Amino acid swaps in a nanobody directed at a DUF4258 domain-containing protein

The target is a DUF4258 domain-containing protein from Planctomycetia, possibly represented here by a single domain. The site spans several strands, an acidic loop and parts of nearby helices. All structures and binding changes are computational predictions, not measurements.

Target sequence: MRHRFLWDDEPDIGNVDHIAEHGLTTDDVESAFEDIQKHTTSRSSGRPAIWGVTDDGRMIFVAYEVIDKDENLIYVHTAFEKESD

Starting nanobody: EVQLVESGGGVVQPGGSLRLSCAASGSTVSKAIMAWYRQAPGKQRELVALILYNGITESADSVKGRFTISRVNAKDTVYLQMNSLRPEDTALYYCYMILRDGGPDFGYWGQGTLVTVSS

In silico complex, binder last:
Amino acid sequence: MRHRFLWDDEPDIGNVDHIAEHGLTTDDVESAFEDIQKHTTSRSSGRPAIWGVTDDGRMIFVAYEVIDKDENLIYVHTAFEKESD
Amino acid sequence: EVQLVESGGGVVQPGGSLRLSCAASGSTVSKAIMAWYRQAPGKQRELVALILYNGITESADSVKGRFTISRVNAKDTVYLQMNSLRPEDTALYYCYMILRDGGPDFGYWGQGTLVTVSS
């Protein structure tokens, strides 16, 4: 079942600008949901989260909110790339 | 602390209308995603409608064309206009506020207001 995403382009406070601060586009995040490596929980907020791989091979963390589970509708709160060790 | 107080619930006949209000304190509705959810007895809580930061709205298919969410920033209040009410709309209606940078919790619920649609 595919996820539906709510993207908000309101400057500064919307999630489009927020993930762009980490160098990620909405397409990057959506592609990572097609290649989920791990389901987890954000420790700081308790939100559900994933580690997923983008189409260009980057491992990213995405924390989100389930808005409507019947429609698989989510709002992405934050996303960022895994740092190399 | 953020508090959400719903009002406007009551008993109405099928085909009737109600307007629910959700007054926020401790934060502003213009800087939040605001939503209405409902829960009928024995069912899971489900989305009714939401309004994004940029003012775009989403509604559940079951209420599309009948329910409208709106926001009045000067009053820190969100409304749900419910028209053409049906018995299956009977539920406890909750206001929900989502803050990206909210404190230790990322969302705040009101206590709910009861809507009963009966013949």
């Amino acid at each position: 079942m595919r996820h539906r995403f709510l993207w908000d382009d309101e400057p500064d406070i919307g999630n489009v600008d927020h993930i762009a601060e980490h160098g990620l586009t909405t397409d990057d995040v959506e592609s990572a949901f097609e290649d989920i490596q791990k389901h987890t929980t954000s420790r700081s907020s308790g939100r559900p989260a994933i580690w997923g791989v983008t189409d260009d091979g980057r491992m990213i963390f995405v924390a989100y909110e389930v808005i409507d589970k019947d429609e698989n509708l989510i709002y992405v709160h934050t996303a960022f790339e895994k740092e190399s060790d | 602390e953020v508090q959400l107080v719903e009002s406007g619930g009551g008993v109405v006949q099928p085909g009737g209308s109600l307007r629910l209000s959700c007054a926020a304190s401790g934060s502003t509705v213009s800087k939040a995603i605001m939503a209405w959810y409902r829960q009928a007895p024995g069912k899971q809580r489900e989305l009714v409608a939401l309004i994004l930061y940029n003012g775009i709205t989403e509604s559940a298919d079951s209420v599309k064309g009948r329910f409208t969410i709106s926001r009045v920033n000067a009053k820190d209040t969100v409304y749900l206009q419910m028209n053409s009410l049906r018995p299956e709309d009977t539920a406890l209606y909750y206001c929900y506020m989502i803050l990206r940078d909210g404190g230790p919790d990322f969302g705040y619920w009101g206590q709910g207001t009861l809507v009963t649609v009966s013949s």

Numbering is sequential along each chain, not by an antibody scheme. Swaps are always in the nanobody, and each mutant is compared with the parent sequence, the best design up to that point.

Tyr53Ile/Thr57Ile, in CDR2, is expected to be a much stronger binder. Like the tyrosine, Ile53 lies against target Asp8, Glu10 and Ile13 and hydrogen-bonds to Asp8 through its backbone. Position 57 has no lasting target contact before or after. A compact hydrocarbon may suit target Ile13, but the contacts do not explain the gain, and neither swap can be credited alone. Both enter the parent sequence.

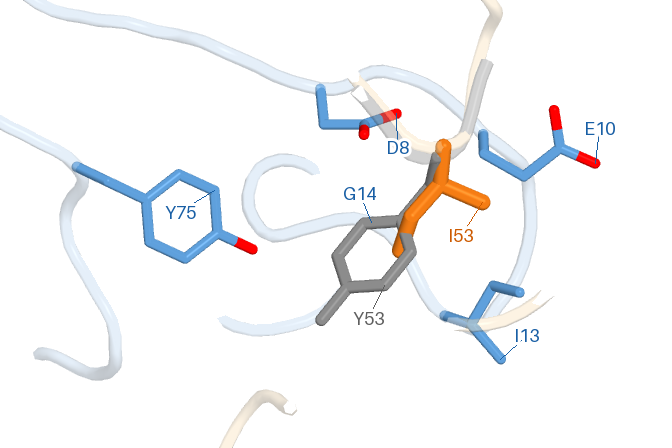
Tyr53Ile beside target Asp8, Glu10 and Ile13, with the old side chain gray, the new one orange and target residues blue. Each close-up shows one of several predicted models, with close polar atoms joined by dashes; the text goes by what most predictions agree on, which may be fewer bonds.

With Asn54Phe/Glu58Trp, also in CDR2, a much weaker binder is expected. In the parent, Asn54 hydrogen-bonds to target Asp8 and Asp9, and Glu58 forms a salt bridge with target Arg4. The mutant has no reliable modelled pose, perhaps because bulky rings cannot replace these polar interactions.

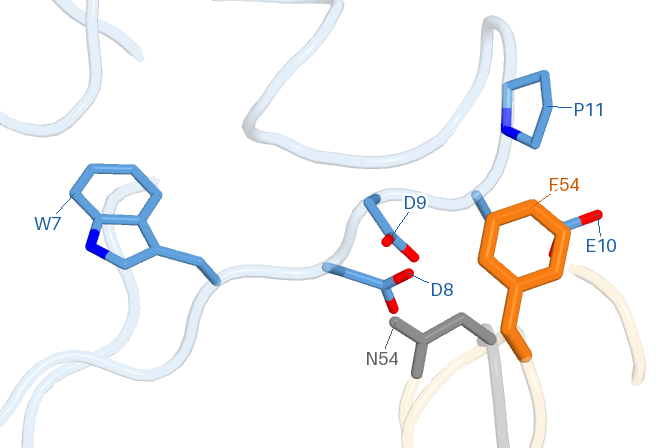
Asn54Phe laid onto the parent's pose, near target Asp8, Asp9 and Glu10.

Leu50Arg/Asp101Tyr is expected to be a far weaker binder. Leu50 in CDR2 rests on target Leu6 and Ile67, whereas Asp101 in CDR3 has no steady partner. The mutant cannot be placed with confidence, and a charge forced onto that hydrophobic patch is the likelier cause.

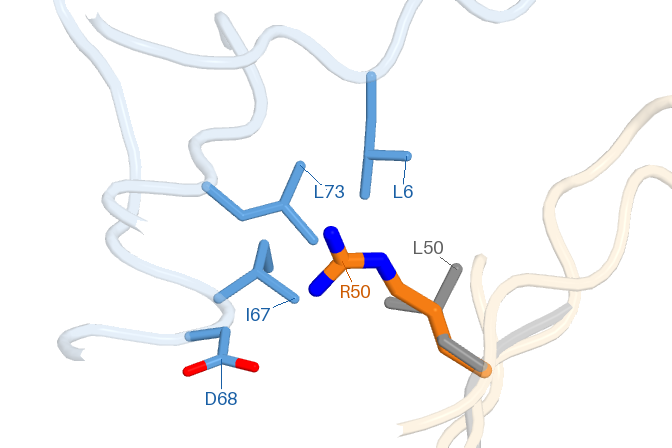
Leu50Arg laid onto the parent's pose, near target Leu6 and Ile67.

For Ile53Ala/Glu58Tyr, the expectation is a weaker binder. Ala53 keeps the backbone hydrogen bond but no longer packs against target Asp8 or Ile13, suggesting that it is too small. Tyr58 exchanges the salt bridge to target Arg4 for a hydrogen bond to Asp68, so its contribution is uncertain.

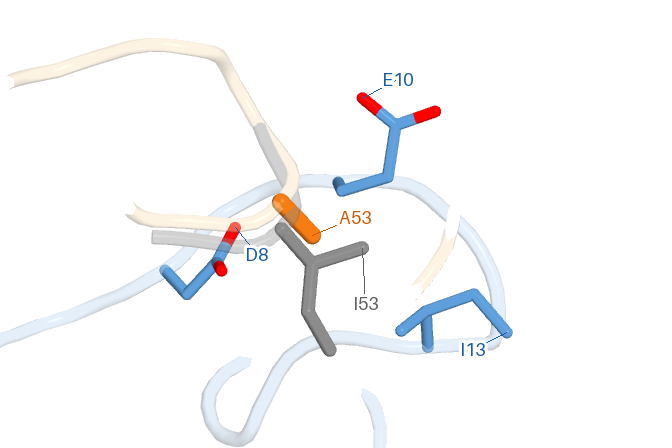
Ile53Ala with target Asp8, Glu10 and Ile13.

Asp101Val is expected to bind about as well as the parent sequence. Neither side chain engages the target consistently, which may be why removing this CDR3 charge matters little. The swap is not kept.

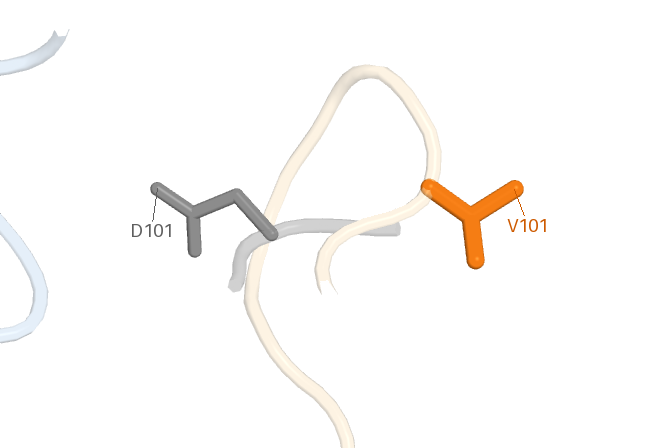
Asp101Val, with the old binder laid onto the new pose and no target residue close enough to draw.

Phe106Lys, in CDR3, likewise leaves predicted binding essentially unchanged. The phenylalanine leans on target Ser45, while the lysine only grazes Arg47. The ring appears dispensable, but the parent sequence stays as it is.

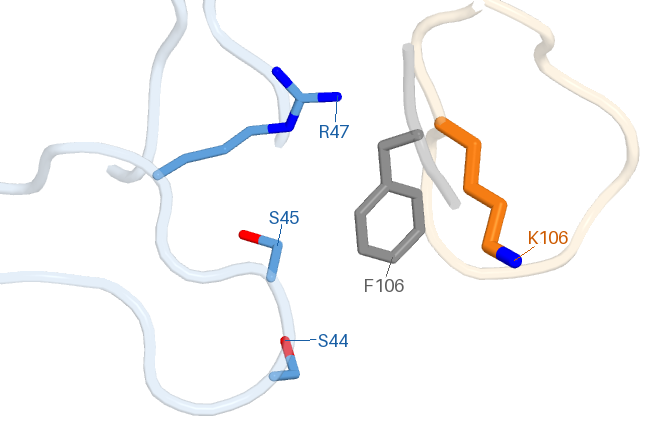
Phe106Lys near target Ser44, Ser45 and Arg47.

Ile53Asn/Tyr96Asn is expected to be a much weaker binder. Asn53 keeps the isoleucine's contacts but puts a polar amide beside target Ile13. In CDR3, Tyr96 packs against and hydrogen-bonds to target Glu65, and the shorter Asn96 loses both interactions. Either change could be costly.

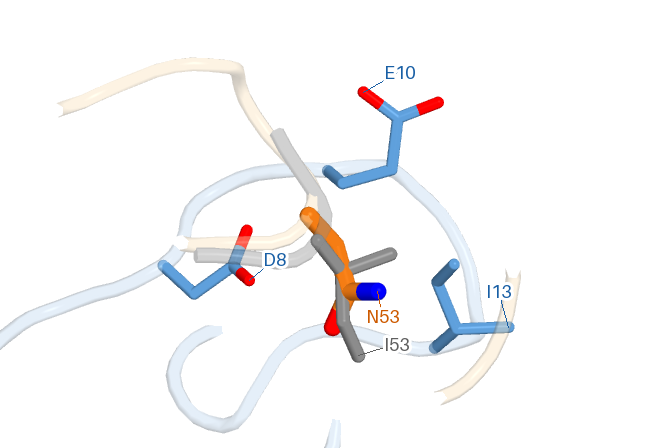
Ile53Asn with target Asp8, Glu10 and Ile13.

Ile33Val, in CDR1, is expected to be a stronger binder. Valine still meets target Tyr75, and nanobody Ile98 now reaches that ring too, although nanobody Leu52 loses contact with target Leu6. Trimming a methyl group may let the neighbors settle more closely around the tyrosine. Val33 joins the parent sequence.

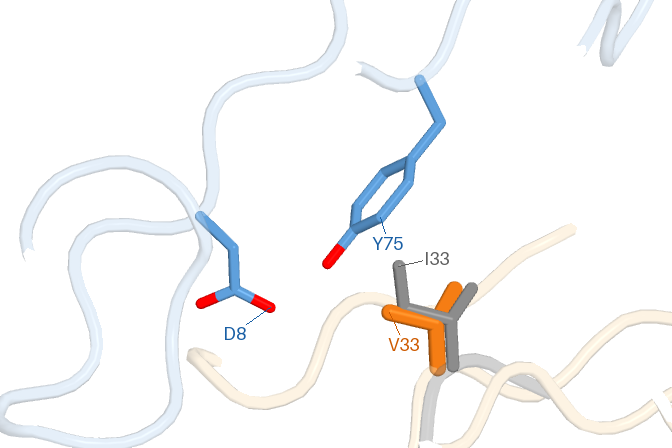
Ile33Val with target Asp8 and Tyr75.

From Glu58Tyr/Pro104Ile, a stronger binder is expected. Tyr58 gives up the salt bridge to target Arg4 and the contact with Leu6, but stays against Leu73 and both packs against and hydrogen-bonds to Asp68. A neutral ring with a hydroxyl plausibly suits this mixed acidic and hydrophobic surface. In CDR3, Pro104 only brushes target Ser44 and Ser45, and Ile104 has no steady contact. Both swaps are carried forward, with their separate effects unresolved. The earlier loss with Tyr58 now looks more attributable to Ala53.

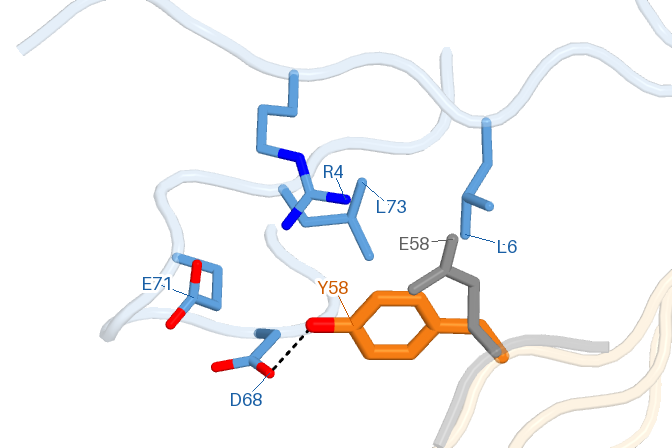
Glu58Tyr among target Arg4, Leu6, Asp68 and Leu73.

The CDR3 mutant Asp105Ile/Phe106Tyr is expected to be a weaker binder. Asp105 hydrogen-bonds to target His77 and, through its backbone, to Arg47. Ile105 retains only packing against His77. Either ring at 106 scarcely reaches target Arg47, so the lost hydrogen bonds are the more plausible explanation.

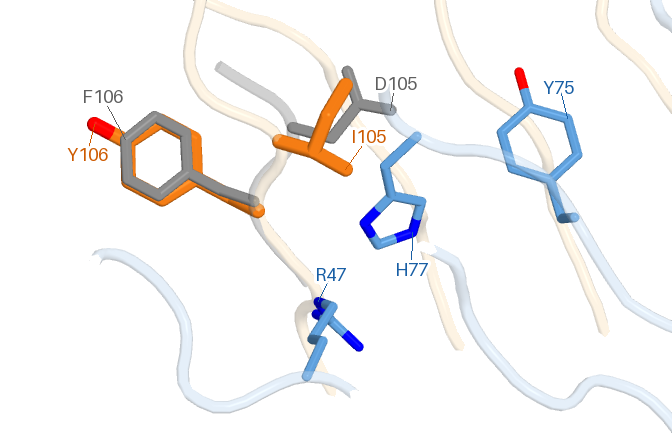
Asp105Ile/Phe106Tyr with target Arg47, Tyr75 and His77.

A much weaker binder is expected from Leu52His/Gly103Leu. Leu52 in CDR2 sits against target Asp8 and Tyr75, and Gly103 in CDR3 lightly touches target His18. No trustworthy pose emerges for the mutant. A polar ring may disturb the packing at 52, or a side chain at 103 may restrict the loop.

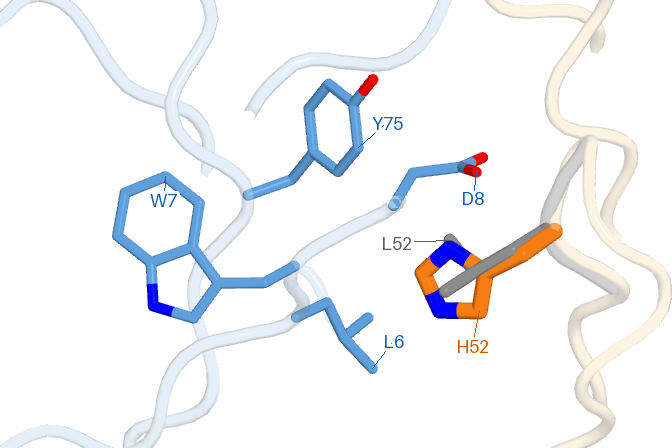
Leu52His laid onto the parent's pose, near target Asp8 and Tyr75.

Ile98Arg, in CDR3, is expected to be a far weaker binder. Isoleucine packs against target Tyr75 and His77, whereas arginine keeps His77 and forms a salt bridge with Glu65. Meanwhile, nanobody Val33 leaves target Tyr75, nanobody Tyr96 loses its hydrogen bond to target Glu65, and framework Tyr37 loses its bond to the backbone of target Ile67. The new charge pair apparently cannot repay this wider disruption.

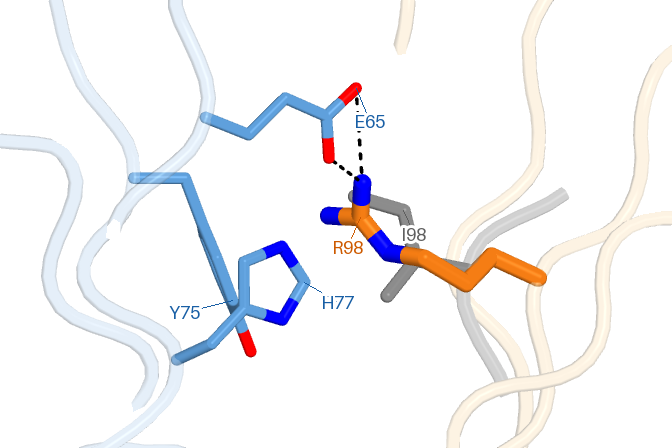
Ile98Arg with target Glu65, Tyr75 and His77.

Asn54Ser/Tyr96Leu is expected to be a weaker binder. Ser54 still hydrogen-bonds to target Asp8 but lacks asparagine's backbone bond to it and the bond to Asp9. Leu96, with no hydroxyl, leaves target Glu65 for Arg47. The whole pose shifts, and nanobody Tyr37 turns from target Ile67 to Arg47 and Glu65, suggesting that one or both original residues help position the nanobody.

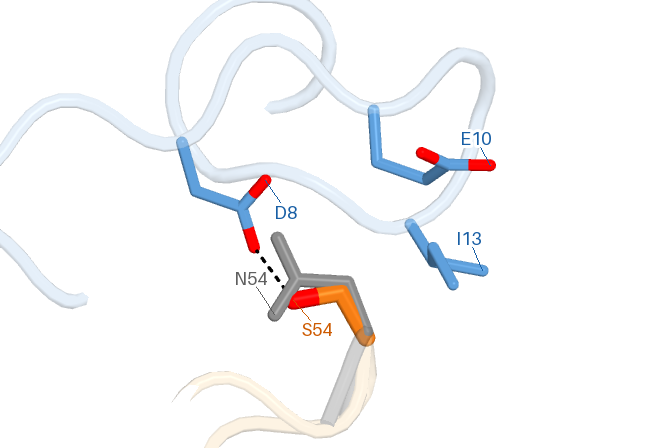
Asn54Ser near target Asp8, Glu10 and Ile13, with the old binder laid onto the new pose.

With Ile53His alone, a much weaker binder is expected. Histidine keeps the same target partners, but nanobody Lys31 parts from target Ile13 and nanobody Ile98 from target Tyr75. A flat, polar ring seems to fit worse than isoleucine, even though it touches the same residues.

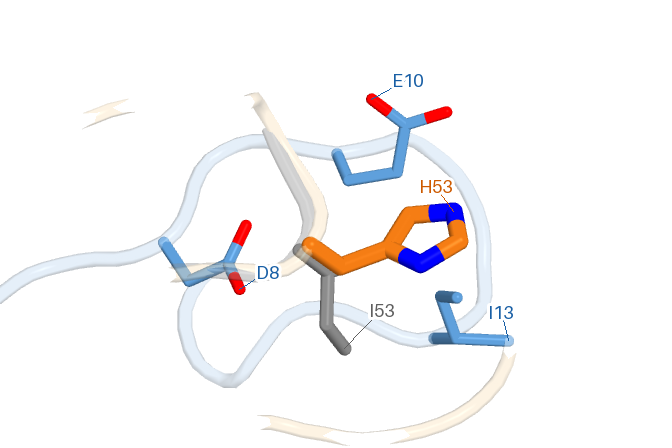
Ile53His with target Asp8, Glu10 and Ile13.

Ile53Val/Asp105His is expected to be a weaker binder. The smaller Val53 preserves the isoleucine's contacts. His105 hydrogen-bonds to the backbone of target His77 but loses the link to Arg47, and nanobody Ile98 comes away from His77. Aspartate may better suit this basic neighborhood, although a cost from valine cannot be excluded.

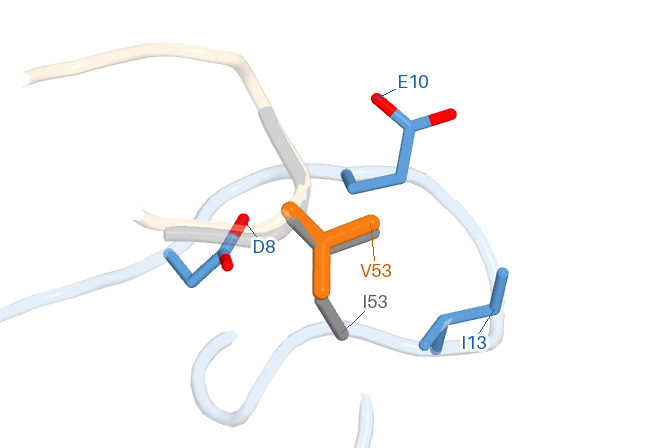
Ile53Val with target Asp8, Glu10 and Ile13.

For Leu50Met/Tyr58Trp, the expectation is a much weaker binder. Met50 still covers target Leu6 and Ile67. Trp58 keeps packing against target Asp68 and Leu73 and reaches Glu71, but loses the hydrogen bond to Asp68. Nanobody Tyr37 also loses its bond to target Ile67. The larger ring may crowd the interface, though methionine could share the blame.

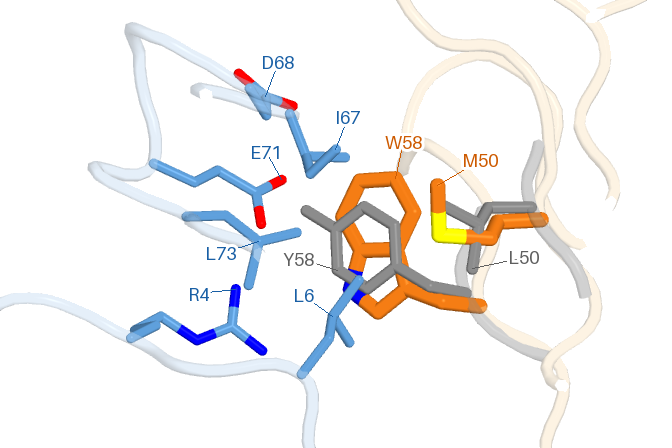
Leu50Met/Tyr58Trp with target Leu6, Ile67, Asp68, Glu71 and Leu73.

Leu50Glu is expected to be a far weaker binder. It replaces the leucine resting on target Leu6 and Ile67 with a carboxylate, and no dependable pose is found. Together with the arginine mutant, this suggests that the patch tolerates neither charge.

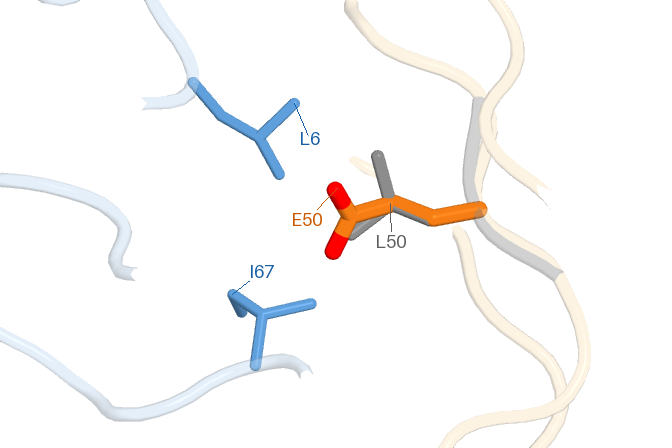
Leu50Glu laid onto the parent's pose, near target Leu6 and Ile67.

The best design overall carries Ile33Val/Tyr53Ile/Thr57Ile/Glu58Tyr/Pro104Ile. It is expected to be a much stronger binder than the starting nanobody, and its interface is modelled with confidence.

Final nanobody: EVQLVESGGGVVQPGGSLRLSCAASGSTVSKAVMAWYRQAPGKQRELVALILINGIIYSADSVKGRFTISRVNAKDTVYLQMNSLRPEDTALYYCYMILRDGGIDFGYWGQGTLVTVSS

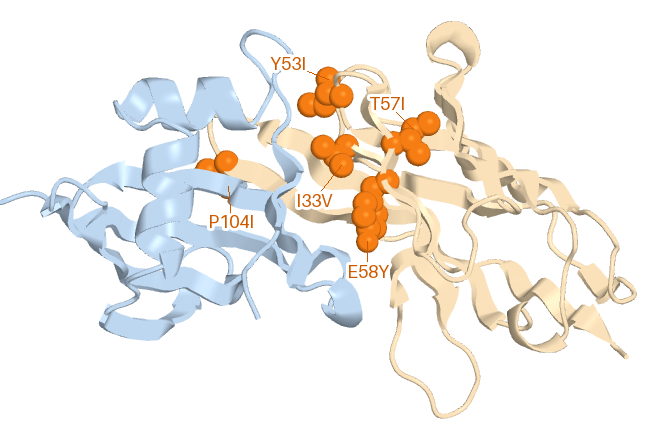
The final complex, with the target pale blue, the nanobody pale orange and side chains that differ from the start as orange spheres.

The predictions favor moderately sized aliphatic side chains over the target's hydrophobic surface: nanobody Leu50 on target Leu6 and Ile67, Val33, Leu52 and Ile98 around target Tyr75, and Ile53 beside target Ile13. They also favor hydrogen bonds from nanobody Asn54 to target Asp8 and Asp9, Tyr58 to target Asp68, Tyr96 to target Glu65, Tyr37 to the backbone of target Ile67, and Asp105 to target Arg47 and His77. Several of these preferences rest on paired swaps, and Tyr37 is never varied. Nanobody positions 101 and 106 appear more tolerant. The predictions argue against charge at 50, arginine at 98 and histidine at 53 and, less certainly, against tryptophan at 58 or removing the polar groups at 54, 96 and 105.